The target is a PRD domain-containing protein from Carnobacteriaceae.

Target sequence: MIQEKLAVLKNSQVIDDEAYNYSQDAIEYLKKRKLIEQDDEADVFITHLAMATARQQTDEVIASVDESIKNEIQQSEHYEKAVDVWNELKQLAPTKFGSGEEGYFLLHLVTMMQTNG

Starting antibody Fv, numbered sequentially along each chain: VH: QVQLVQSGAEVKKPGASVKVSCRASGYINPFVFISWVRQAPGQGLEWMGWIVLNNGGTDYSQKLQGRVTMTTDTSTNTVYMELRTLQSDDTAVYYCARLDDWLYPGDDDSDMDVWGQGTTVTVSS VL: DVVMTQSPLSLPVTLGQPASISCRSSQSLRDSNGYDNLNWFQQGPGQSPRRLIYKGTNRASGVPDRFSGSGSGTDFTLKISRVEAEDVGVYYCMQERLLRYTFGGGTKVEIK

Folding the sequences together gives this model.
Amino acid sequence: MIQEKLAVLKNSQVIDDEAYNYSQDAIEYLKKRKLIEQDDEADVFITHLAMATARQQTDEVIASVDESIKNEIQQSEHYEKAVDVWNELKQLAPTKFGSGEEGYFLLHLVTMMQTNG
Amino acid sequence: QVQLVQSGAEVKKPGASVKVSCRASGYINPFVFISWVRQAPGQGLEWMGWIVLNNGGTDYSQKLQGRVTMTTDTSTNTVYMELRTLQSDDTAVYYCARLDDWLYPGDDDSDMDVWGQGTTVTVSS
Amino acid sequence: DVVMTQSPLSLPVTLGQPASISCRSSQSLRDSNGYDNLNWFQQGPGQSPRRLIYKGTNRASGVPDRFSGSGSGTDFTLKISRVEAEDVGVYYCMQERLLRYTFGGGTKVEIK
Repeated sequence: MIQEKLAVLKNSQVIDDEAYNYSQDAIEYLKKRKLIEQDDEADVFITHLAMATARQQTDEVIASVDESIKNEIQQSEHYEKAVDVWNELKQLAPTKFGSGEEGYFLLHLVTMMQTNG
Repeated sequence: QVQLVQSGAEVKKPGASVKVSCRASGYINPFVFISWVRQAPGQGLEWMGWIVLNNGGTDYSQKLQGRVTMTTDTSTNTVYMELRTLQSDDTAVYYCARLDDWLYPGDDDSDMDVWGQGTTVTVSS
Repeated sequence: DVVMTQSPLSLPVTLGQPASISCRSSQSLRDSNGYDNLNWFQQGPGQSPRRLIYKGTNRASGVPDRFSGSGSGTDFTLKISRVEAEDVGVYYCMQERLLRYTFGGGTKVEIK
């Protein structure tokens, strides 16, 4: 699933090699951290990461995650781990992300951990 | 409010090509997928492919691969769909649409669909 | 390719009565966040299609609450709790789990 999606996005030129390689590195990081066992368990997060990385080459401004959703994920038992994971993943990133994008990354990471936990 | 406005109806002979335009009026996120969907008379909807307005990235349905080409003109916020080697069973209404932004599941406004009015293409001998 | 199968192909209904349309996919549409990537569209006579339901169960903006989506994985249902005259037309499910979208064959709803 996710590998097919990444191949389509790369072959269609929606994402470049940097976004593709970052997405692959993120998958391997999540497996190394034992947050996932199979690539497809991070399908939504990785798809979003790939597209957000490609978007940083545009003037597109991303609206912040809704405040009620933000408060809900901050109350998750997974929140502190999601923040730690994101802080490590952004060190691998080929670009810098705005706070709006980071809010969505945290949402997807918390949701992934809830679904897999 | 964003609208998708398409070019007018076309009558073509078998073997010809058709190029349909679709212009976005109003604000549209340039990094979203614009799909082309066609509907033969009395038939269902058929997805043909998508193009990203910002960078011209494309993917086509396997059935139409090799016959369809989609392009963009970012200066006018316009996408084009060209279908070559037309046959009578290509007679259809052709729609452009922003169907979904599956990349932001928590953003309901980005999930709203927008459809063009449709362009009738008739292929007859 | 993901194959989408709708039933029935034609659905004559009585005004004010419920209606139910089925859609099956050849593969699971469930994503890693637990959402089903299934949409329902409505196309009135002579009109462009319009989305009713996204992510399996969520009503699009402005869609009356008599429309509801249910099901999960590979089996999905669109329900109209009380059919009104404006509900005539053709209804389509569409998968968006993969980057290549697939429509169901359609269900024509008409007043009998």

All structures and binding outcomes here are computed predictions, and none is measured in an assay.

Introducing VH T58A and VL R97F into the starting antibody raises its predicted affinity for the target. VH position 58, in CDR-H2, makes a backbone-to-backbone hydrogen bond with target S12, which alanine preserves. In CDR-L3, VL R97 forms a salt bridge with target D43 and a backbone hydrogen bond to K5, but also brings its positive charge close to that lysine. Phenylalanine keeps only the packing against target M1. Relief of repulsion may outweigh the lost bonds, though neither mutation can be credited alone. Both enter the parent sequence, the best design so far, on which each new variant is built.

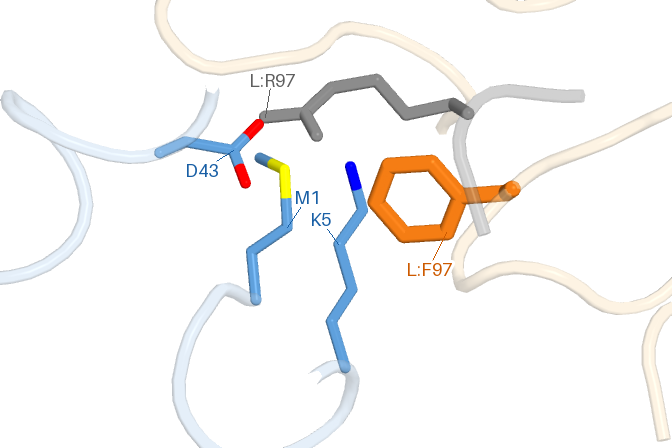
VL R97F beside target M1, K5 and D43, with the old side chain in gray, the new one in orange and target residues in blue. Throughout, dashed lines are the polar contacts of just the one model drawn; a bond that most other predictions lack is treated as absent in the text.

The next mutation, VH D108P, is predicted to be favorable for binding. The aspartate, in CDR-H3, has no stable partner, whereas proline rests against target Y104. Nearby, VH D107 gains a hydrogen bond to target H108, and the binder's own VH Y104 reaches target V44. Proline offers the aromatic ring a nonpolar surface and may also steady the loop. It joins the parent sequence.

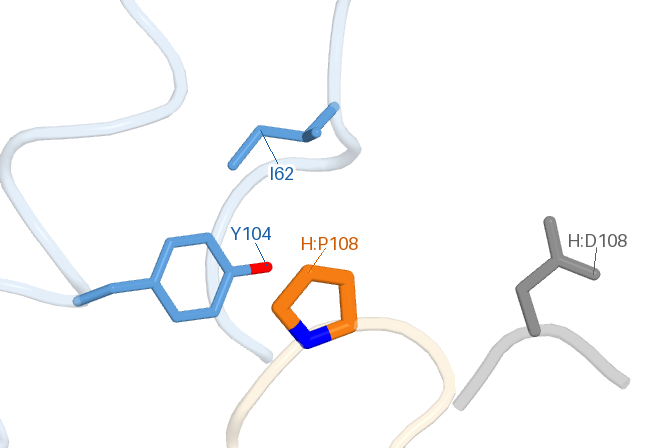
VH D108P near target I62 and Y104, with the old binder laid onto the new pose.

For VH N54K, the computed call is that binding stays flat. This CDR-H2 asparagine only grazes target T58, and the longer lysine lies against it more fully. Extra contact with this target loop apparently adds little, and the parent sequence keeps asparagine.

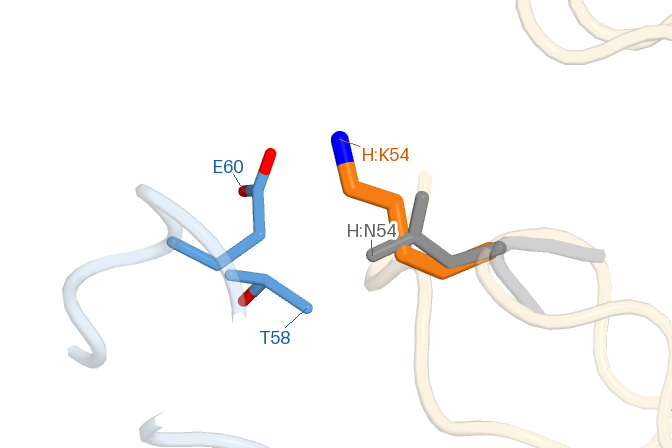
VH N54K with target T58 and E60.

Relative to the parent sequence, VH P108K makes the antibody a poorer predicted binder. Lysine gives up the proline's contact with target Y104 and finds no lasting replacement, while VH W102 loses its packing on target H48. Neither charged residue tried here engages the target, which suggests that the compact, rigid ring suits this spot. Proline stays.

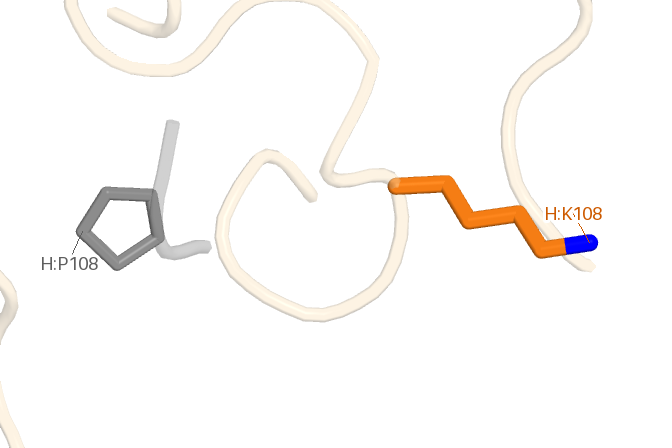
VH P108K, with the old binder superimposed on the new pose.

I read the variant with VH N55Q and VH G57N as a large loss for predicted binding. In CDR-H2, VH N55 hydrogen-bonds to the backbone of target V14, but glutamine, one carbon longer, merely brushes that residue. Asparagine at VH 57 presses on target Q13, where glycine sits lightly. The backbone bond from VH A58 to target S12 also disappears, as does the packing of VH V52 on target V14. The added bulk probably disturbs a close fit between the loops, and neither mutation is kept.

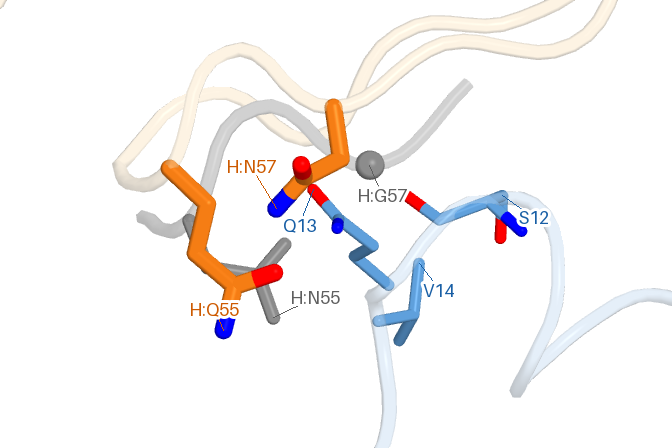
VH N55Q and VH G57N alongside target S12, Q13 and V14.

The modelled effect of VH F33L with VL F97R on binding is negative. In CDR-H1, VH F33 lightly touches target L9 and M51, and the smaller leucine reaches only M51. Restoring VL R97 brings back both the salt bridge to target D43 and the like charge beside K5. CDR-H3 also loses contacts with target V44, Y104 and H108. Either mutation could be responsible, and the parent sequence is unchanged.

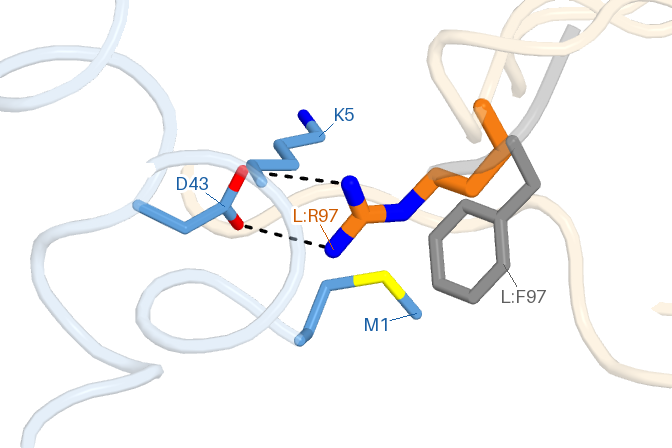
VL F97R with target M1, K5 and D43.

Introducing VH N29S and VL N33Y raises the expected affinity. In CDR-H1, serine gives up the asparagine's faint contact with target R55 and E60. In CDR-L1, tyrosine retains the packing on target V44 and T111, extends it to M112, and trades a backbone hydrogen bond to T115 for bonds to the side chain and backbone of H108. A ring tipped with a hydroxyl suits this partly nonpolar, partly polar helical surface, so tyrosine is the likelier contributor, although the pair is tested together. CDR-H3 also adjusts, with VH L103 replacing VH D107 as a hydrogen-bond partner of target H108. Both mutations are carried forward.

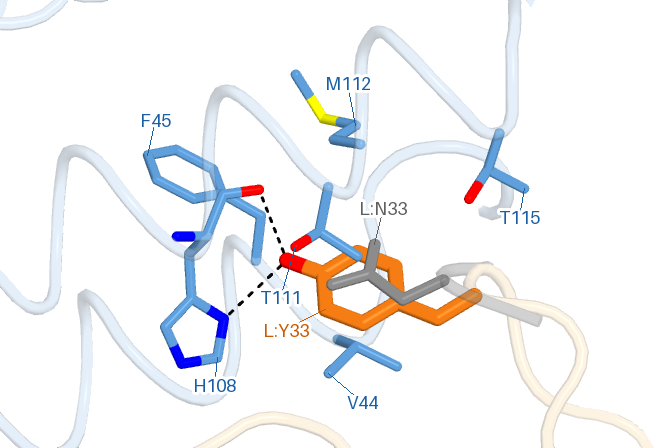
VL N33Y among target V44, F45, H108, T111, M112 and T115.

The pairing of VH G57E with VL L99I is computed to be strongly unfavorable for binding. Glutamate lies against target Q13 and V14, while the hydrogen bonds from VH N55 and VH A58 to the target backbone vanish. In CDR-L3, isoleucine keeps the leucine's contacts with target V8 and L9 but misses K5. Both variants that replace VH G57 lose the same backbone bonds, suggesting little room for a side chain there, though each carries a second mutation. This pair is dropped.

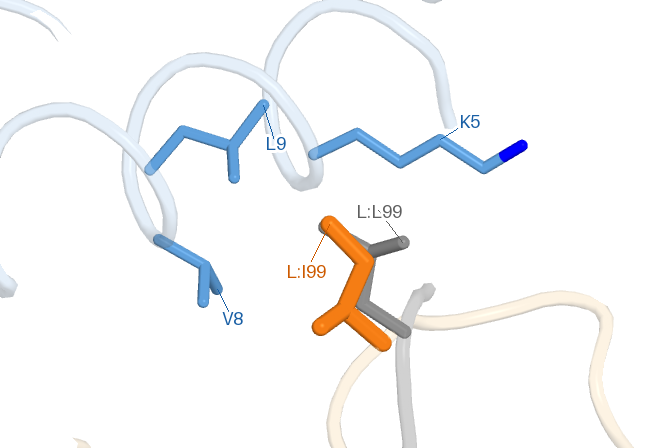
VL L99I against target K5, V8 and L9.

With VH F31Q and VL S32Y, the prediction is that binding goes down. In CDR-H1, VH F31 covers target V14, M51, A54, R55 and T58. Glutamine hydrogen-bonds to target R55 and the M51 backbone but covers less of that patch. In CDR-L1, VL S32 touches target E41 and bonds to the V44 backbone, and tyrosine exchanges that bond for packing on D40. Lost nonpolar coverage and the lost serine bond are both plausible causes. Neither mutation is retained.

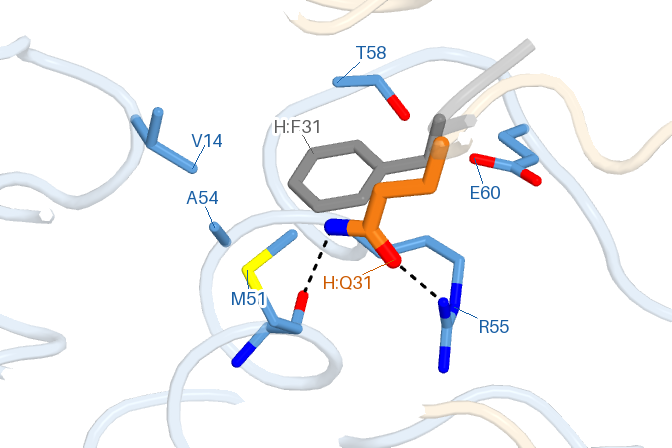
VH F31Q with target V14, M51, A54, R55, T58 and E60.

Compared with the parent sequence, VH P30G plus VH N54K gives a roughly equivalent predicted binder. In CDR-H1, glycine replaces the proline's packing on target E60 with a backbone hydrogen bond. Lysine keeps the contact with target T58 and adds a salt bridge to D59. Exposed salt bridges often yield little because water already satisfies both charges, which would also fit the neutral result for VH N54K alone. The parent sequence stands.

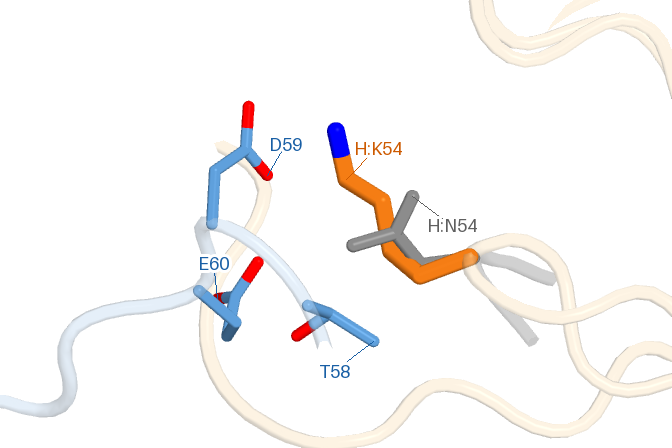
VH N54K near target T58, D59 and E60.

As I see it, VH F31H with VH P105F amounts to a loss for modelled binding. Histidine hydrogen-bonds to target R55 and E60 but leaves the nonpolar V14, M51 and A54. In CDR-H3, VH P105 sits against target L107 and H108, whereas phenylalanine only skims L107, and VH W102 loses its backbone bond to target H48. As with glutamine, polar bonds at VH 31 may be a poor exchange for hydrophobic coverage, but removing the proline could matter as much. Both mutations are set aside.

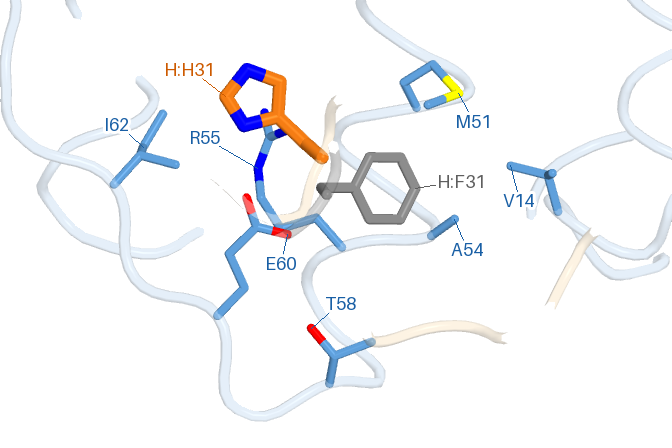
VH F31H with target V14, M51, A54, R55 and E60 among the residues drawn.

On its own, VH F33L has a negative effect on predicted binding. In the current parent sequence, phenylalanine contacts target V14 and M51, while leucine scarcely reaches M51. Nothing else changes at the interface, so the ring's size and shape seem to matter beyond simple hydrophobicity. This mutation could also account for the earlier result with VL F97R, leaving the contribution of VL 97 unresolved. VH F33 stays.

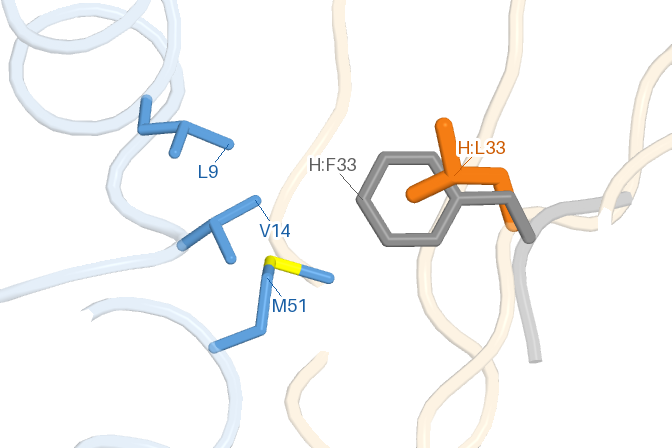
VH F33L beside target L9, V14 and M51.

Introducing VH L103M and VL S32R sharply lowers the predicted affinity. In CDR-H3, VH L103 lies against target Y104 and bonds through its backbone to H108, but methionine holds no consistent contact. Arginine at VL 32 reaches the acidic target D40 and E41 without forming a salt bridge, and the serine's bond to the V44 backbone is gone. The whole pose shifts, so the cause is hard to assign, and neither mutation is kept.

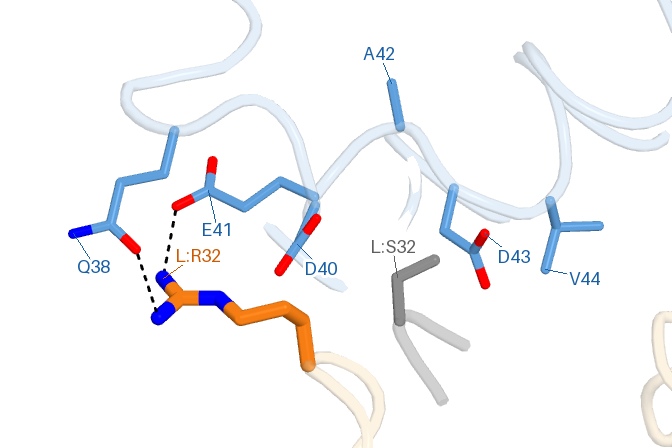
VL S32R with target Q38 and the stretch from D40 to V44.

The single mutation VL Y33K is predicted to be highly unfavorable for binding. Lysine still touches target V44 but loses the tyrosine's packing on T111 and M112 and its hydrogen bonds to H108. VH F31, L103 and Y104 each lose some packing too. With only one residue changed, this is direct evidence that the position matters in the model, probably because a flexible, charged chain cannot replace the ring and its hydroxyl. Tyrosine remains.

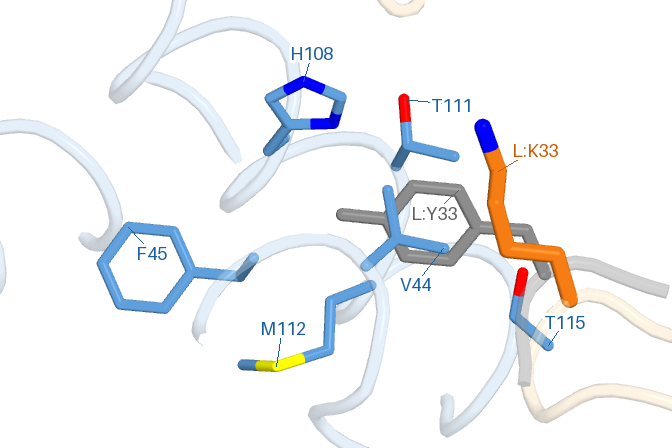
VL Y33K among target V44, F45, H108, T111, M112 and T115.

For VH A58Q with VL L99F, the call is that predicted binding is about level. Glutamine keeps the backbone bond to target S12, as threonine and alanine do. Phenylalanine preserves the leucine's contacts with target K5, V8 and L9 and extends to T47 and M51. Meanwhile VH W50 parts from target S12 and VL L98 from target M1, so gains and losses may cancel. The parent sequence is left as it is.

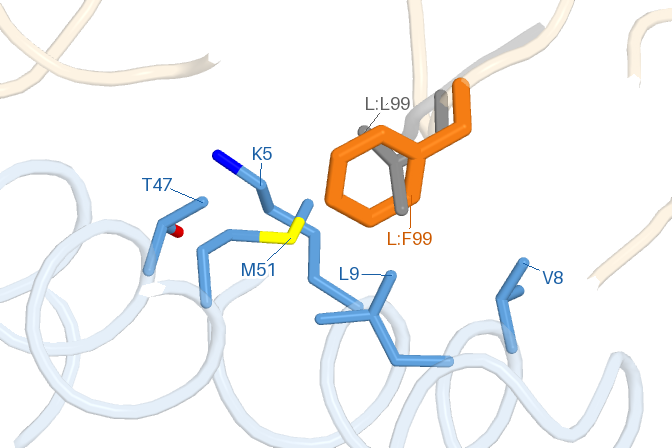
VL L99F with target K5, V8, L9, T47 and M51.

Against the parent sequence, VH L103W with VL S32Y yields a poorer predicted binder. Despite its size, tryptophan only brushes target H48, Y104 and H108, lacking the leucine's packing and backbone bond. Tyrosine at VL 32 contacts target D40, E41 and T115 and hydrogen-bonds to N116, but again forfeits the bond to V44. VH F31 also loses part of its patch. The bulkier residues may keep the antibody from seating closely, and neither is adopted.

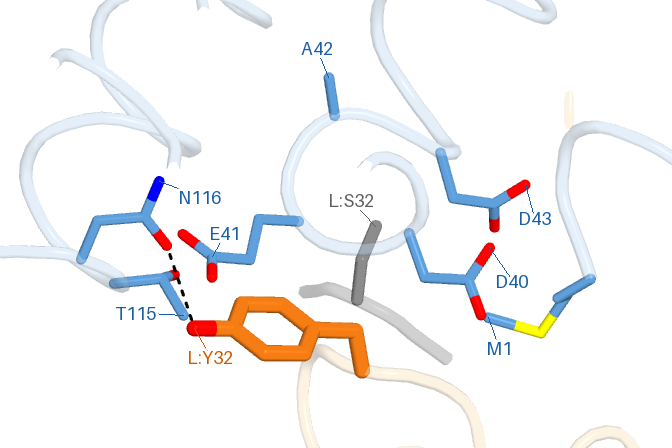
VL S32Y with target D40, E41, T115 and N116 among the residues drawn.

The best design overall carries VH N29S, T58A and D108P with VL N33Y and R97F. It is predicted to bind far better than the starting antibody, and its interface is modelled with confidence.

Final sequence: VH: QVQLVQSGAEVKKPGASVKVSCRASGYISPFVFISWVRQAPGQGLEWMGWIVLNNGGADYSQKLQGRVTMTTDTSTNTVYMELRTLQSDDTAVYYCARLDDWLYPGDPDSDMDVWGQGTTVTVSS VL: DVVMTQSPLSLPVTLGQPASISCRSSQSLRDSYGYDNLNWFQQGPGQSPRRLIYKGTNRASGVPDRFSGSGSGTDFTLKISRVEAEDVGVYYCMQEFLLRYTFGGGTKVEIK

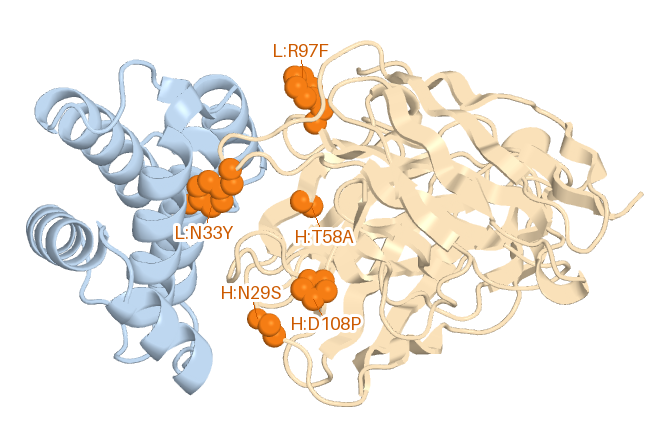
The final complex, with the target in pale blue, the binder in pale orange and side chains that differ from the start as orange spheres.

For this target, the predictions favor aromatic side chains on its nonpolar patches: tyrosine at VL 33 against target V44, H108, T111 and M112, and phenylalanine at VH 33, and probably VH 31, over target V14 and M51. In CDR-H3 they favor proline over aspartate or lysine at VH 108, perhaps for loop shape, since its direct contact is absent from the final interface. VH W102, L103, Y104 and P105 carry that loop's packing on the target helices, while VL 99 appears to accept leucine or phenylalanine against target V8 and L9.

Where the antibody meets the target backbone, the predictions favor small residues: VH N55 and G57 beside target S12 to V14, and VL S32 beside target V44. They argue against added bulk there, polar residues at VH 31 and replacement of VH L103, although all of that evidence comes from paired mutations. VH 58 seems tolerant because it bonds through its backbone, and lysine at VH 54 brings no predicted gain, even when it forms a salt bridge.